User: The target is a PilT protein domain protein from Geobacteraceae: MVSVDTNLVVRLLVNDDPAQTNKVAALFTAEKIFIAKTVVLETEWILRGVYNLDRNTTNSALRKLLSLEQVIVEDESILFDALDNHLQGVDFADALHLSSSHRAATFATFDAKFKSTAKKLSLKPTVITP
The starting design is a 73-residue minibinder: NARRRRRFRQVLRLIPDFVLMLFGQHPSNPEARRLKEKFEKRFDEAEAKGDFKAMFEVSNEARKAYEEWKRNN

Modelled complex:
């Protein structure tokens, strides 16, 4: 099993360097691949911020990557819960933070939009202003 | 073997899916739709032949075509 960094994931998805992408494709074919939550988080903001993918397209690309039979993702249920909430309008970082916080009674933020959206969607833990 | 070949095809299909998604973000633009359809056909033809080198080449061409289209639109 091989854990991969964000650069390998981006090469595979984007193919902006065919020689490197071919090497990554070979690795994903030959090995079980582990993807950390922080790599998924970093991949999302690169696709959105660098490649200007919209919400639905970014969400679809991440789901396809994480659904490969050889891919084992850290805290799979947490990541897919975050992707579900992201599709409903929550920024991915906020969704992942909230999905990772189910041990807490509340989630505190200064982000009024995140709080309002989380309340509308009945997300847990309850989002509060400190 | 069959599992390894299946894994390889699934991994390779991510690449054309991404570049086709780039064009798919502009559904009302006639040229973006035409380019998406053109490259979608070329990806399908290369995949059907098992020509994986061609799939990488078509993807790079499609990404360059998208960047050029984006600069002009």
């Amino acid at each position: 099993m091989v854990s991969v960094d964000t650069n390998l994931v981006v090469r595979l998805l984007v193919n902006d360097d065919p020689a490197q992408t071919n090497k990554v494709a070979a690795l994903f074919t030959a090995e079980k691949i582990f993807i950390a939550k922080t790599v998924v988080l970093e991949t999302e903001w690169i696709l959105r911020g660098v490649y200007n993918l919209d919400r639905n397209t970014t969400n679809s690309a991440l789901r396809k990557l994480l659904s490969l039979e050889q891919v084992i993702v850290e805290d799979e249920s947490i990541l897919f819960d975050a992707l579900d909430n992201h599709l409903q309008g929550v920024d991915f970082a906020d969704a992942l933070h909230l999905s990772s916080s189910h041990r807490a009674a509340t989630f505190a933020t200064f982000d009024a939009k995140f709080k309002s959206t989380a309340k509308k969607l009945s997300l847990k833990p309850t989002v509060i202003t400190p | 073997n069959a599992r390894r070949r299946r894994r390889f095809r699934q991994v390779l299909r991510l690449i054309p899916d991404f570049v086709l998604m780039l064009f798919g973000q502009h559904p009302s633009n006639p040229e973006a739709r035409r380019l998406k359809e053109k490259f979608e056909k070329r990806f399908d033809e290369a995949e059907a032949k098992g020509d994986f080198k061609a799939m990488f080449e078509v993807s790079n061409e499609a990404r360059k075509a998208y960047e050029e289209w984006k600069r002009n639109n």
Where do they meet?

Reply: The binder's first helix lies along a largely helical target surface, covering the hydrophobic Leu12, Leu13, Phe28 and Leu53, with charged Lys64 and Glu69 alongside. Its third helix reaches the target's Asn15 to Asn22 stretch. All structures and binding changes here are computational predictions, unconfirmed by measurement.

User: What happens with phenylalanine in place of Gln10 and arginine in place of Gln25, both in the first helix?

Reply: Predicted affinity is lower, so the start remains the working design. Gln10 only grazes the target's Leu68 and Glu69, while Gln25 rests against target Leu53 and Asp54 and hydrogen-bonds to the Asp54 backbone. The variant has no reliable modelled placement, so its contacts are unknown, and neither replacement can be singled out.

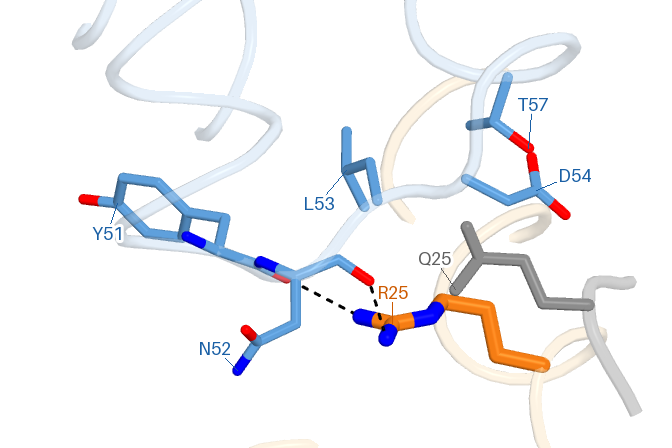
Arginine in place of Gln25 near target Leu53, Asp54 and Thr57, with the old side chain gray, the new one orange and target residues blue. Throughout, dashed lines are the polar contacts of just the one model drawn; the text goes by what most predictions agree on, which may be fewer bonds.

User: What about leucine in place of Met21 and alanine in place of Lys36?

Reply: Predicted affinity is about the same, and neither is kept. In the first helix, Met21 lies against the target's Thr57, Ala61 and Lys64, whereas leucine meets Ser60 and Ala61, apparently a fair hydrophobic exchange. Position 36, in the second helix, makes no lasting target contact with either side chain.

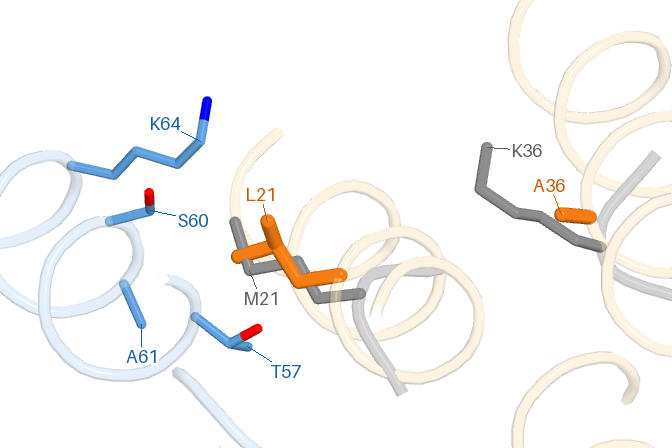
Leucine in place of Met21 and alanine in place of Lys36, with target Thr57, Ser60, Ala61 and Lys64.

User: And arginine in place of Phe8, in the first helix?

Reply: This is a predicted gain, and Arg8 joins the working design. Both side chains lean on the target's Thr29. Arginine may suit this polar spot because its stem can pack while its charged tip stays in water. Elsewhere, binder Leu14, Ile15 and Phe56 pick up target Leu65, Leu12 and Pro18, respectively, though Ser59 loses its hydrogen bond to target Asn15.

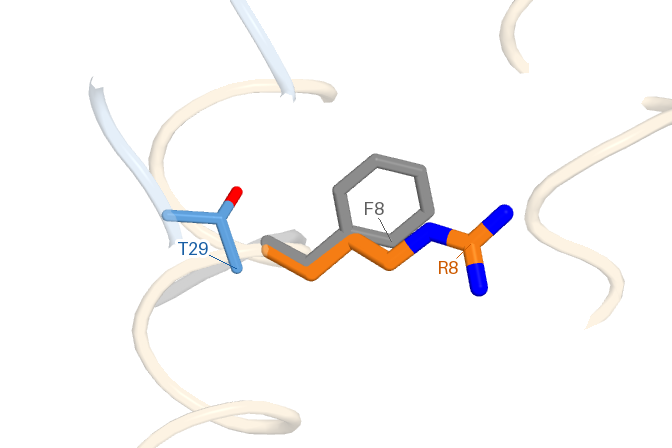
Arginine in place of Phe8 beside target Thr29.

User: How does leucine in place of Met21 fare alone?

Reply: The calculation shows essentially no change, so methionine stays. Leucine trades the target's Thr57 and Lys64 for Ser60 and Ala61, and binder Arg63 gains a hydrogen bond to the backbone of target Val14. These shifts seem to balance.

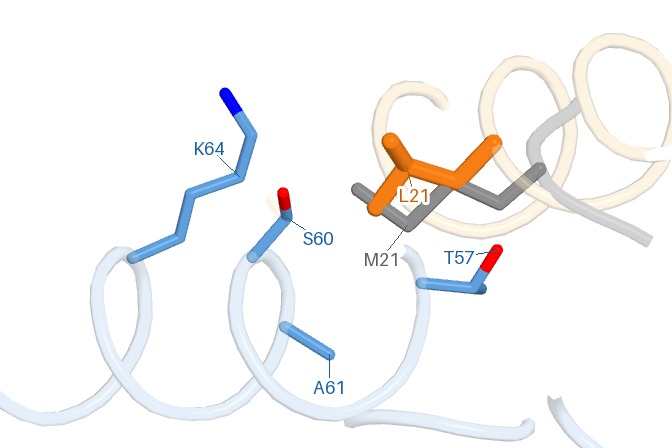
Leucine in place of Met21 among target Thr57, Ser60, Ala61 and Lys64.

User: What follows from glycine in place of Phe18 and glutamate in place of Phe56?

Reply: Predicted affinity falls, and both are dropped. Phe18, in the first helix, fills a hydrophobic patch formed by target Leu13, Val14, Leu47 and Leu53. Phe56, in the third, covers target Pro18, Thr21 and Asn22. No dependable complex emerges for the variant. Glycine removes a side chain and loosens helices, while glutamate puts charge where a ring was packed, so either could be responsible.

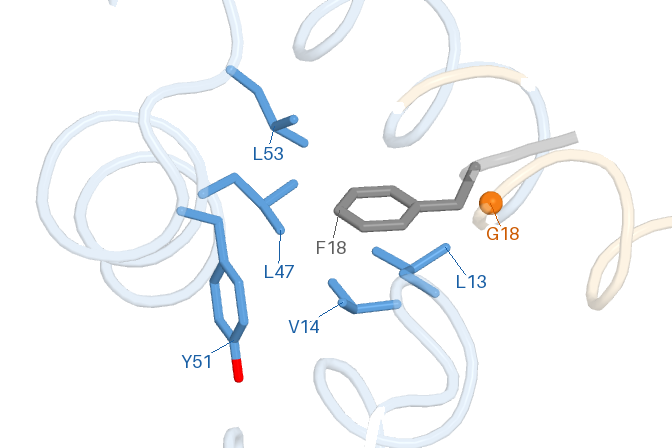
Glycine in place of Phe18 near target Leu13, Val14, Leu47 and Leu53.

User: Suppose the step is leucine in place of Arg3 and valine in place of Phe18?

Reply: The pair is expected to enhance affinity, and both carry forward. Near the start of the first helix, position 3 only brushes target Glu69, before and after. Val18 keeps the target's Leu13 and Leu53 but gives up Val14 and Leu47. A compact hydrophobic group therefore seems sufficient there, although the contacts don't explain the gain or show which replacement supplies it.

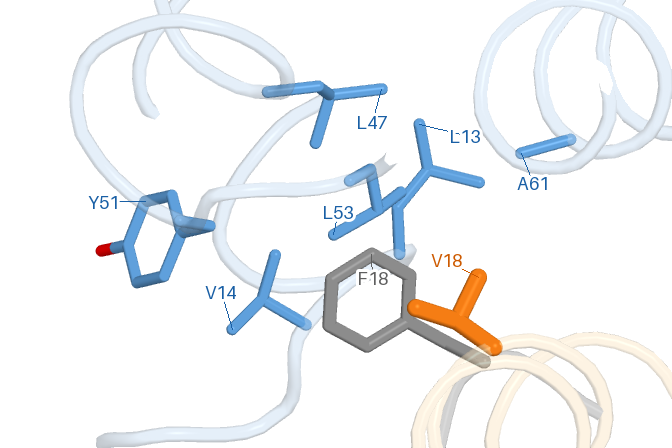
Valine in place of Phe18 near target Leu13, Val14, Leu47 and Leu53.

User: What does leucine in place of Arg4 do?

Reply: Predicted affinity rises, and the working design takes Leu4. Arg4, early in the first helix, rests on target Ala30, whereas leucine just skims Thr29 and Ala30. Added packing is thus not the explanation. Thinning a crowded run of positive charges might steady the helix, but that is an inference.

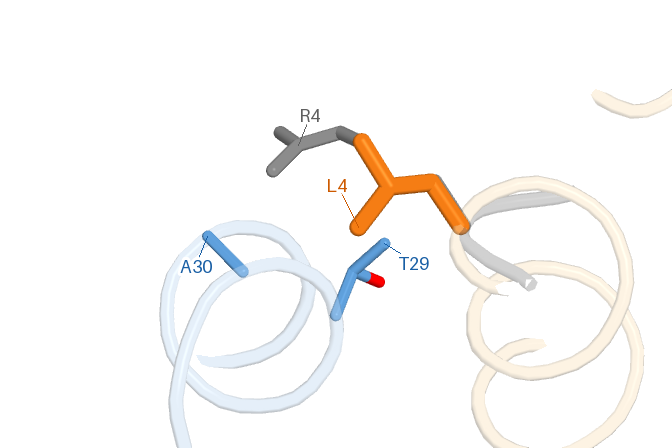
Leucine in place of Arg4 by target Thr29 and Ala30.

User: And alanine in place of Ser59, in the third helix?

Reply: It leaves predicted affinity roughly level and is not adopted. Serine by now makes only glancing contact with target Asn15, as does alanine, so the hydroxyl appears dispensable. Binder Arg63 gains a hydrogen bond to the target's Val14 backbone without evident benefit.

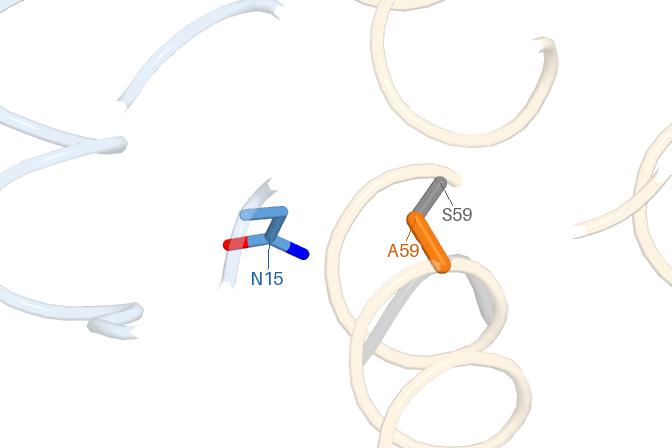
Alanine in place of Ser59 next to target Asn15.

User: What about leucine in place of Met21 in this working design?

Reply: Here it is disfavored by the calculation, so Met21 stays. Methionine touches target Thr57 and Ser60, while leucine holds only Thr57. Binder Gln25 also loses a hydrogen bond to the target's Asn52 backbone, and Arg63 exchanges packing on target Asn15 for a bond to the Val14 backbone. With Val18 now a helical turn away, methionine's flexible reach may matter more than it did beside phenylalanine.

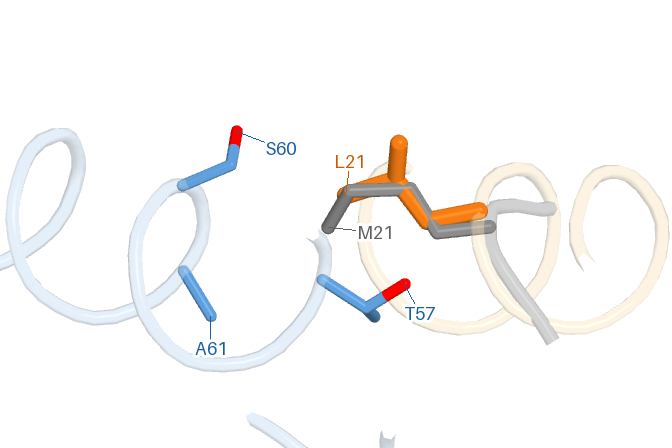
Leucine in place of Met21 facing target Thr57, Ser60 and Ala61.

User: How about glycine in place of Glu40, in the second helix?

Reply: That brings a large predicted loss and is discarded. Neither residue has a steady contact with the target, yet binder Val18 loses target Leu53. Glycine may weaken the second helix and with it the support for the binding face.

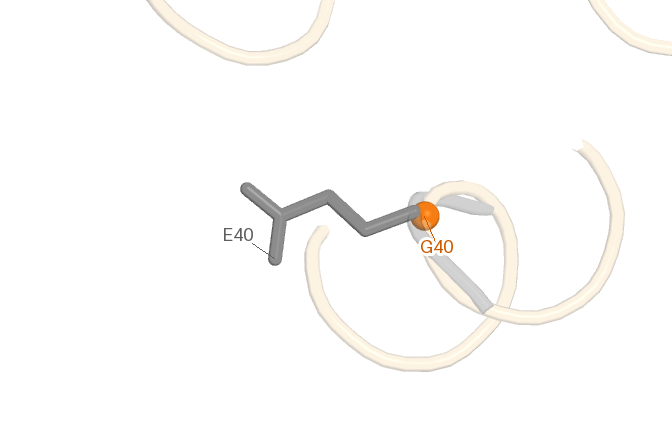
Glycine in place of Glu40, with no target residue near enough to draw.

User: What comes of tyrosine in place of Arg7 and glutamate in place of Gln25?

Reply: Predicted affinity is higher, and both enter the working design. In the first helix, Tyr7 covers the same target residues as arginine, Thr29, Glu69 and Gln70, perhaps helped by its broad ring. Glu25 keeps hydrogen bonds to target Thr57 and the Asp54 backbone, but loses the one to the Asn52 backbone and sits near Asp54's like charge. Meanwhile, binder Gln10 gains a hydrogen bond to the target's Glu69 backbone, and Leu14 reaches target Leu68. The credit cannot be divided between the replacements.

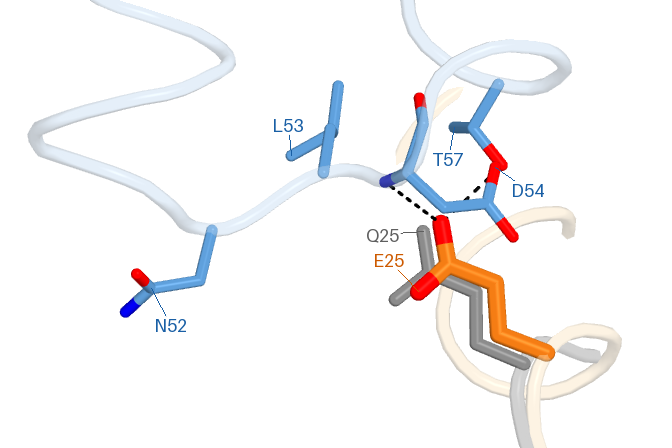
Glutamate in place of Gln25 beside target Asn52, Leu53, Asp54 and Thr57.

User: And leucine in place of Met21 together with serine in place of Asn60?

Reply: This step is expected to reduce affinity, and neither is retained. Leucine keeps target Ser60 and adds Lys64, but lets go of Thr57 and Ala61. In the third helix, serine preserves asparagine's hydrogen bond to target Asn15 but not its packing on Pro18. Despite some new contacts nearby, binder Leu14, Ile15 and Val18 lose target Leu68, Thr21 and Leu53, respectively, suggesting a looser fit.

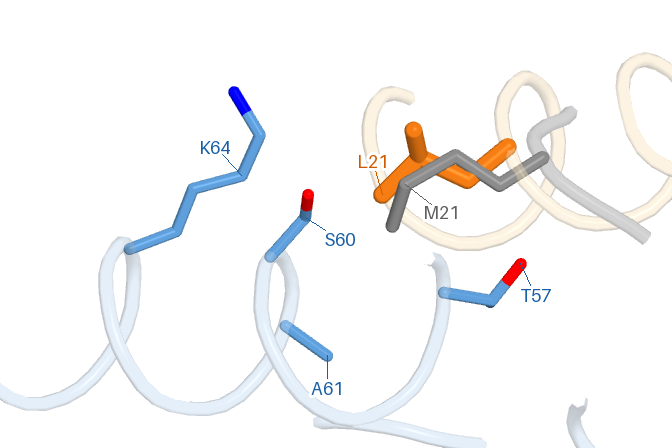
Leucine in place of Met21 near target Thr57, Ser60, Ala61 and Lys64.

User: What of valine in place of Leu12 and alanine in place of Pro27?

Reply: Predicted affinity falls sharply, so the working design stands. Neither position, one in the first helix and one in a loop, holds the target before or after. Still, binder Leu14 loses target Leu68 and Val18 loses target Leu53, while Glu25 adds packing on target Thr57. Valine's poorer helix preference or the loss of proline's rigidity could disturb the fold.

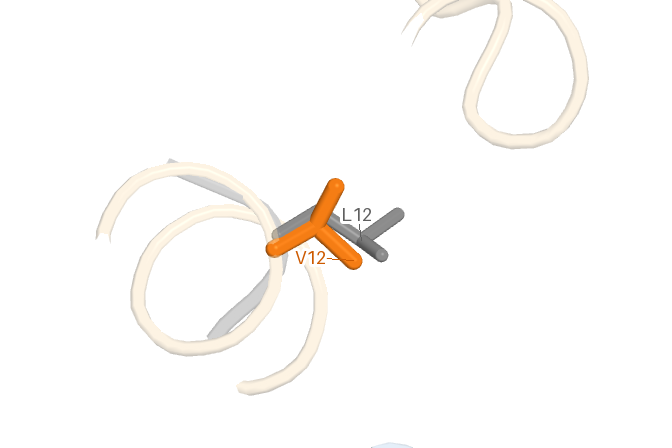
Valine in place of Leu12, with no target residue within drawing range.

User: What happens with arginine in place of Tyr7 and serine in place of Asn60?

Reply: The calculation strongly disfavors the pair, and it is set aside. Arginine lies on the same target residues, Thr29, Glu69 and Gln70, but the binder's Gln10 bond and Leu14 contact that arrived with Tyr7 disappear, as does Val18's contact with target Leu53. Serine scarcely reaches target Asn15 and Pro18, forfeiting the hydrogen bond. This fits a role for tyrosine without isolating it.

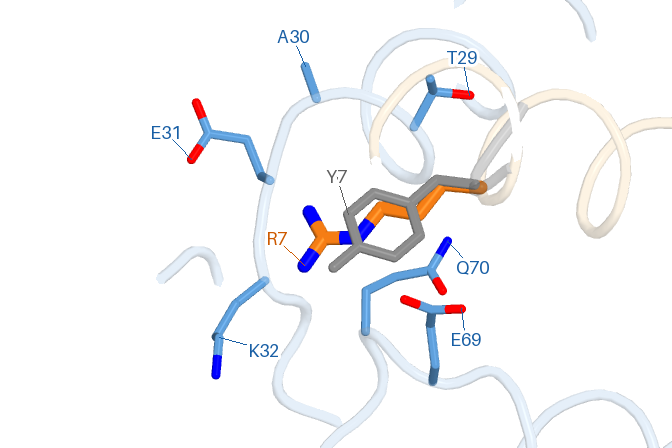
Arginine in place of Tyr7 near target Thr29, Glu69 and Gln70.

User: And leucine in place of Met21 by itself, on this background?

Reply: Predicted affinity is much lower, and methionine remains. Met21 spans target Thr57, Ser60 and Ala61, whereas leucine retains only Ser60, and binder Val18 slips off target Leu53. The shorter, branched side chain seems to fit poorly in the interface as it now sits. Since leucine alone is so costly, its earlier pairing with serine says little against that serine.

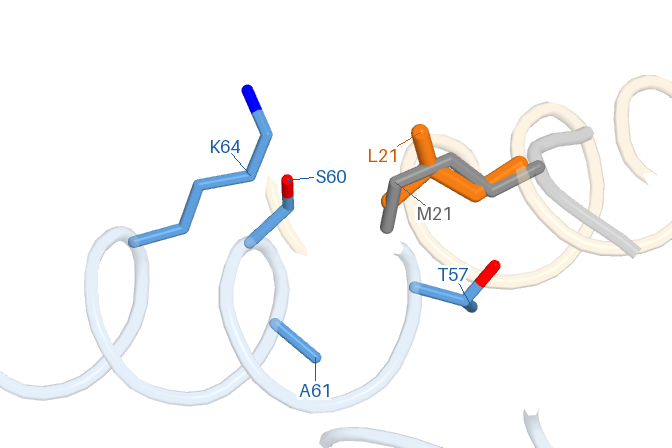
Leucine in place of Met21 against target Thr57, Ser60, Ala61 and Lys64.

User: What about alanine in place of Val19, in the first helix?

Reply: It is expected to reduce affinity greatly and is not kept. Val19 has no persistent target contact, yet the variant cannot be placed on the target with confidence. Contacts don't explain this, but valine may brace the helix within the binder.

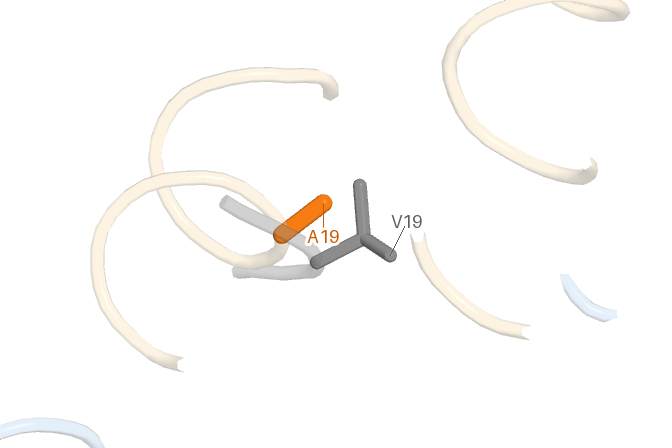
Alanine in place of Val19, with no target residue close enough to show.

User: Which design is best overall?

Reply: The one carrying Leu3, Leu4, Tyr7, Arg8, Val18 and Glu25, with a confidently modelled interface and far higher predicted affinity than the start: NALLRRYRRQVLRLIPDVVLMLFGEHPSNPEARRLKEKFEKRFDEAEAKGDFKAMFEVSNEARKAYEEWKRNN

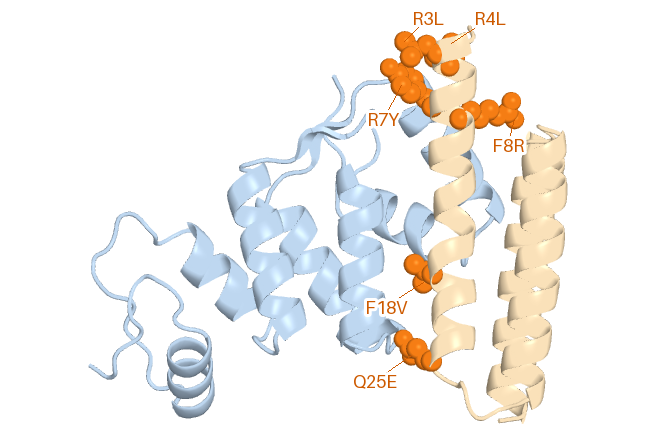
The final complex, with the target pale blue, the binder pale orange and side chains that differ from the start as orange spheres.

User: What does this target want from a binder?

Reply: The predictions favor a hydrophobic stripe along the first helix: Val11 on target Ala25 and Phe28, Leu14 and Ile15 around target Leu12, Val18 on target Leu13 and Leu53, and Leu22 on that same Leu53. Flexible Met21 spans target Thr57, Ser60 and Ala61. From the third helix, aromatic Phe56 covers target Pro18, and Asn60 hydrogen-bonds to target Asn15.

Around that stripe, binder Arg6 and Asp17 form salt bridges with target Glu69 and Lys64, respectively, while Gln10 and Glu25 supply hydrogen bonds. Arginine at position 8 and leucine at 4 are favored individually, but Leu3, Tyr7, Val18 and Glu25 only as members of pairs.

The calculations argue against leucine at 21 in the improved interface, and against stripping the hydrophobic groups from 18 and 56 together. They also favor preserving residues that make no steady target contact but may support the fold: Val19, Glu40, and the Leu12 and Pro27 pair.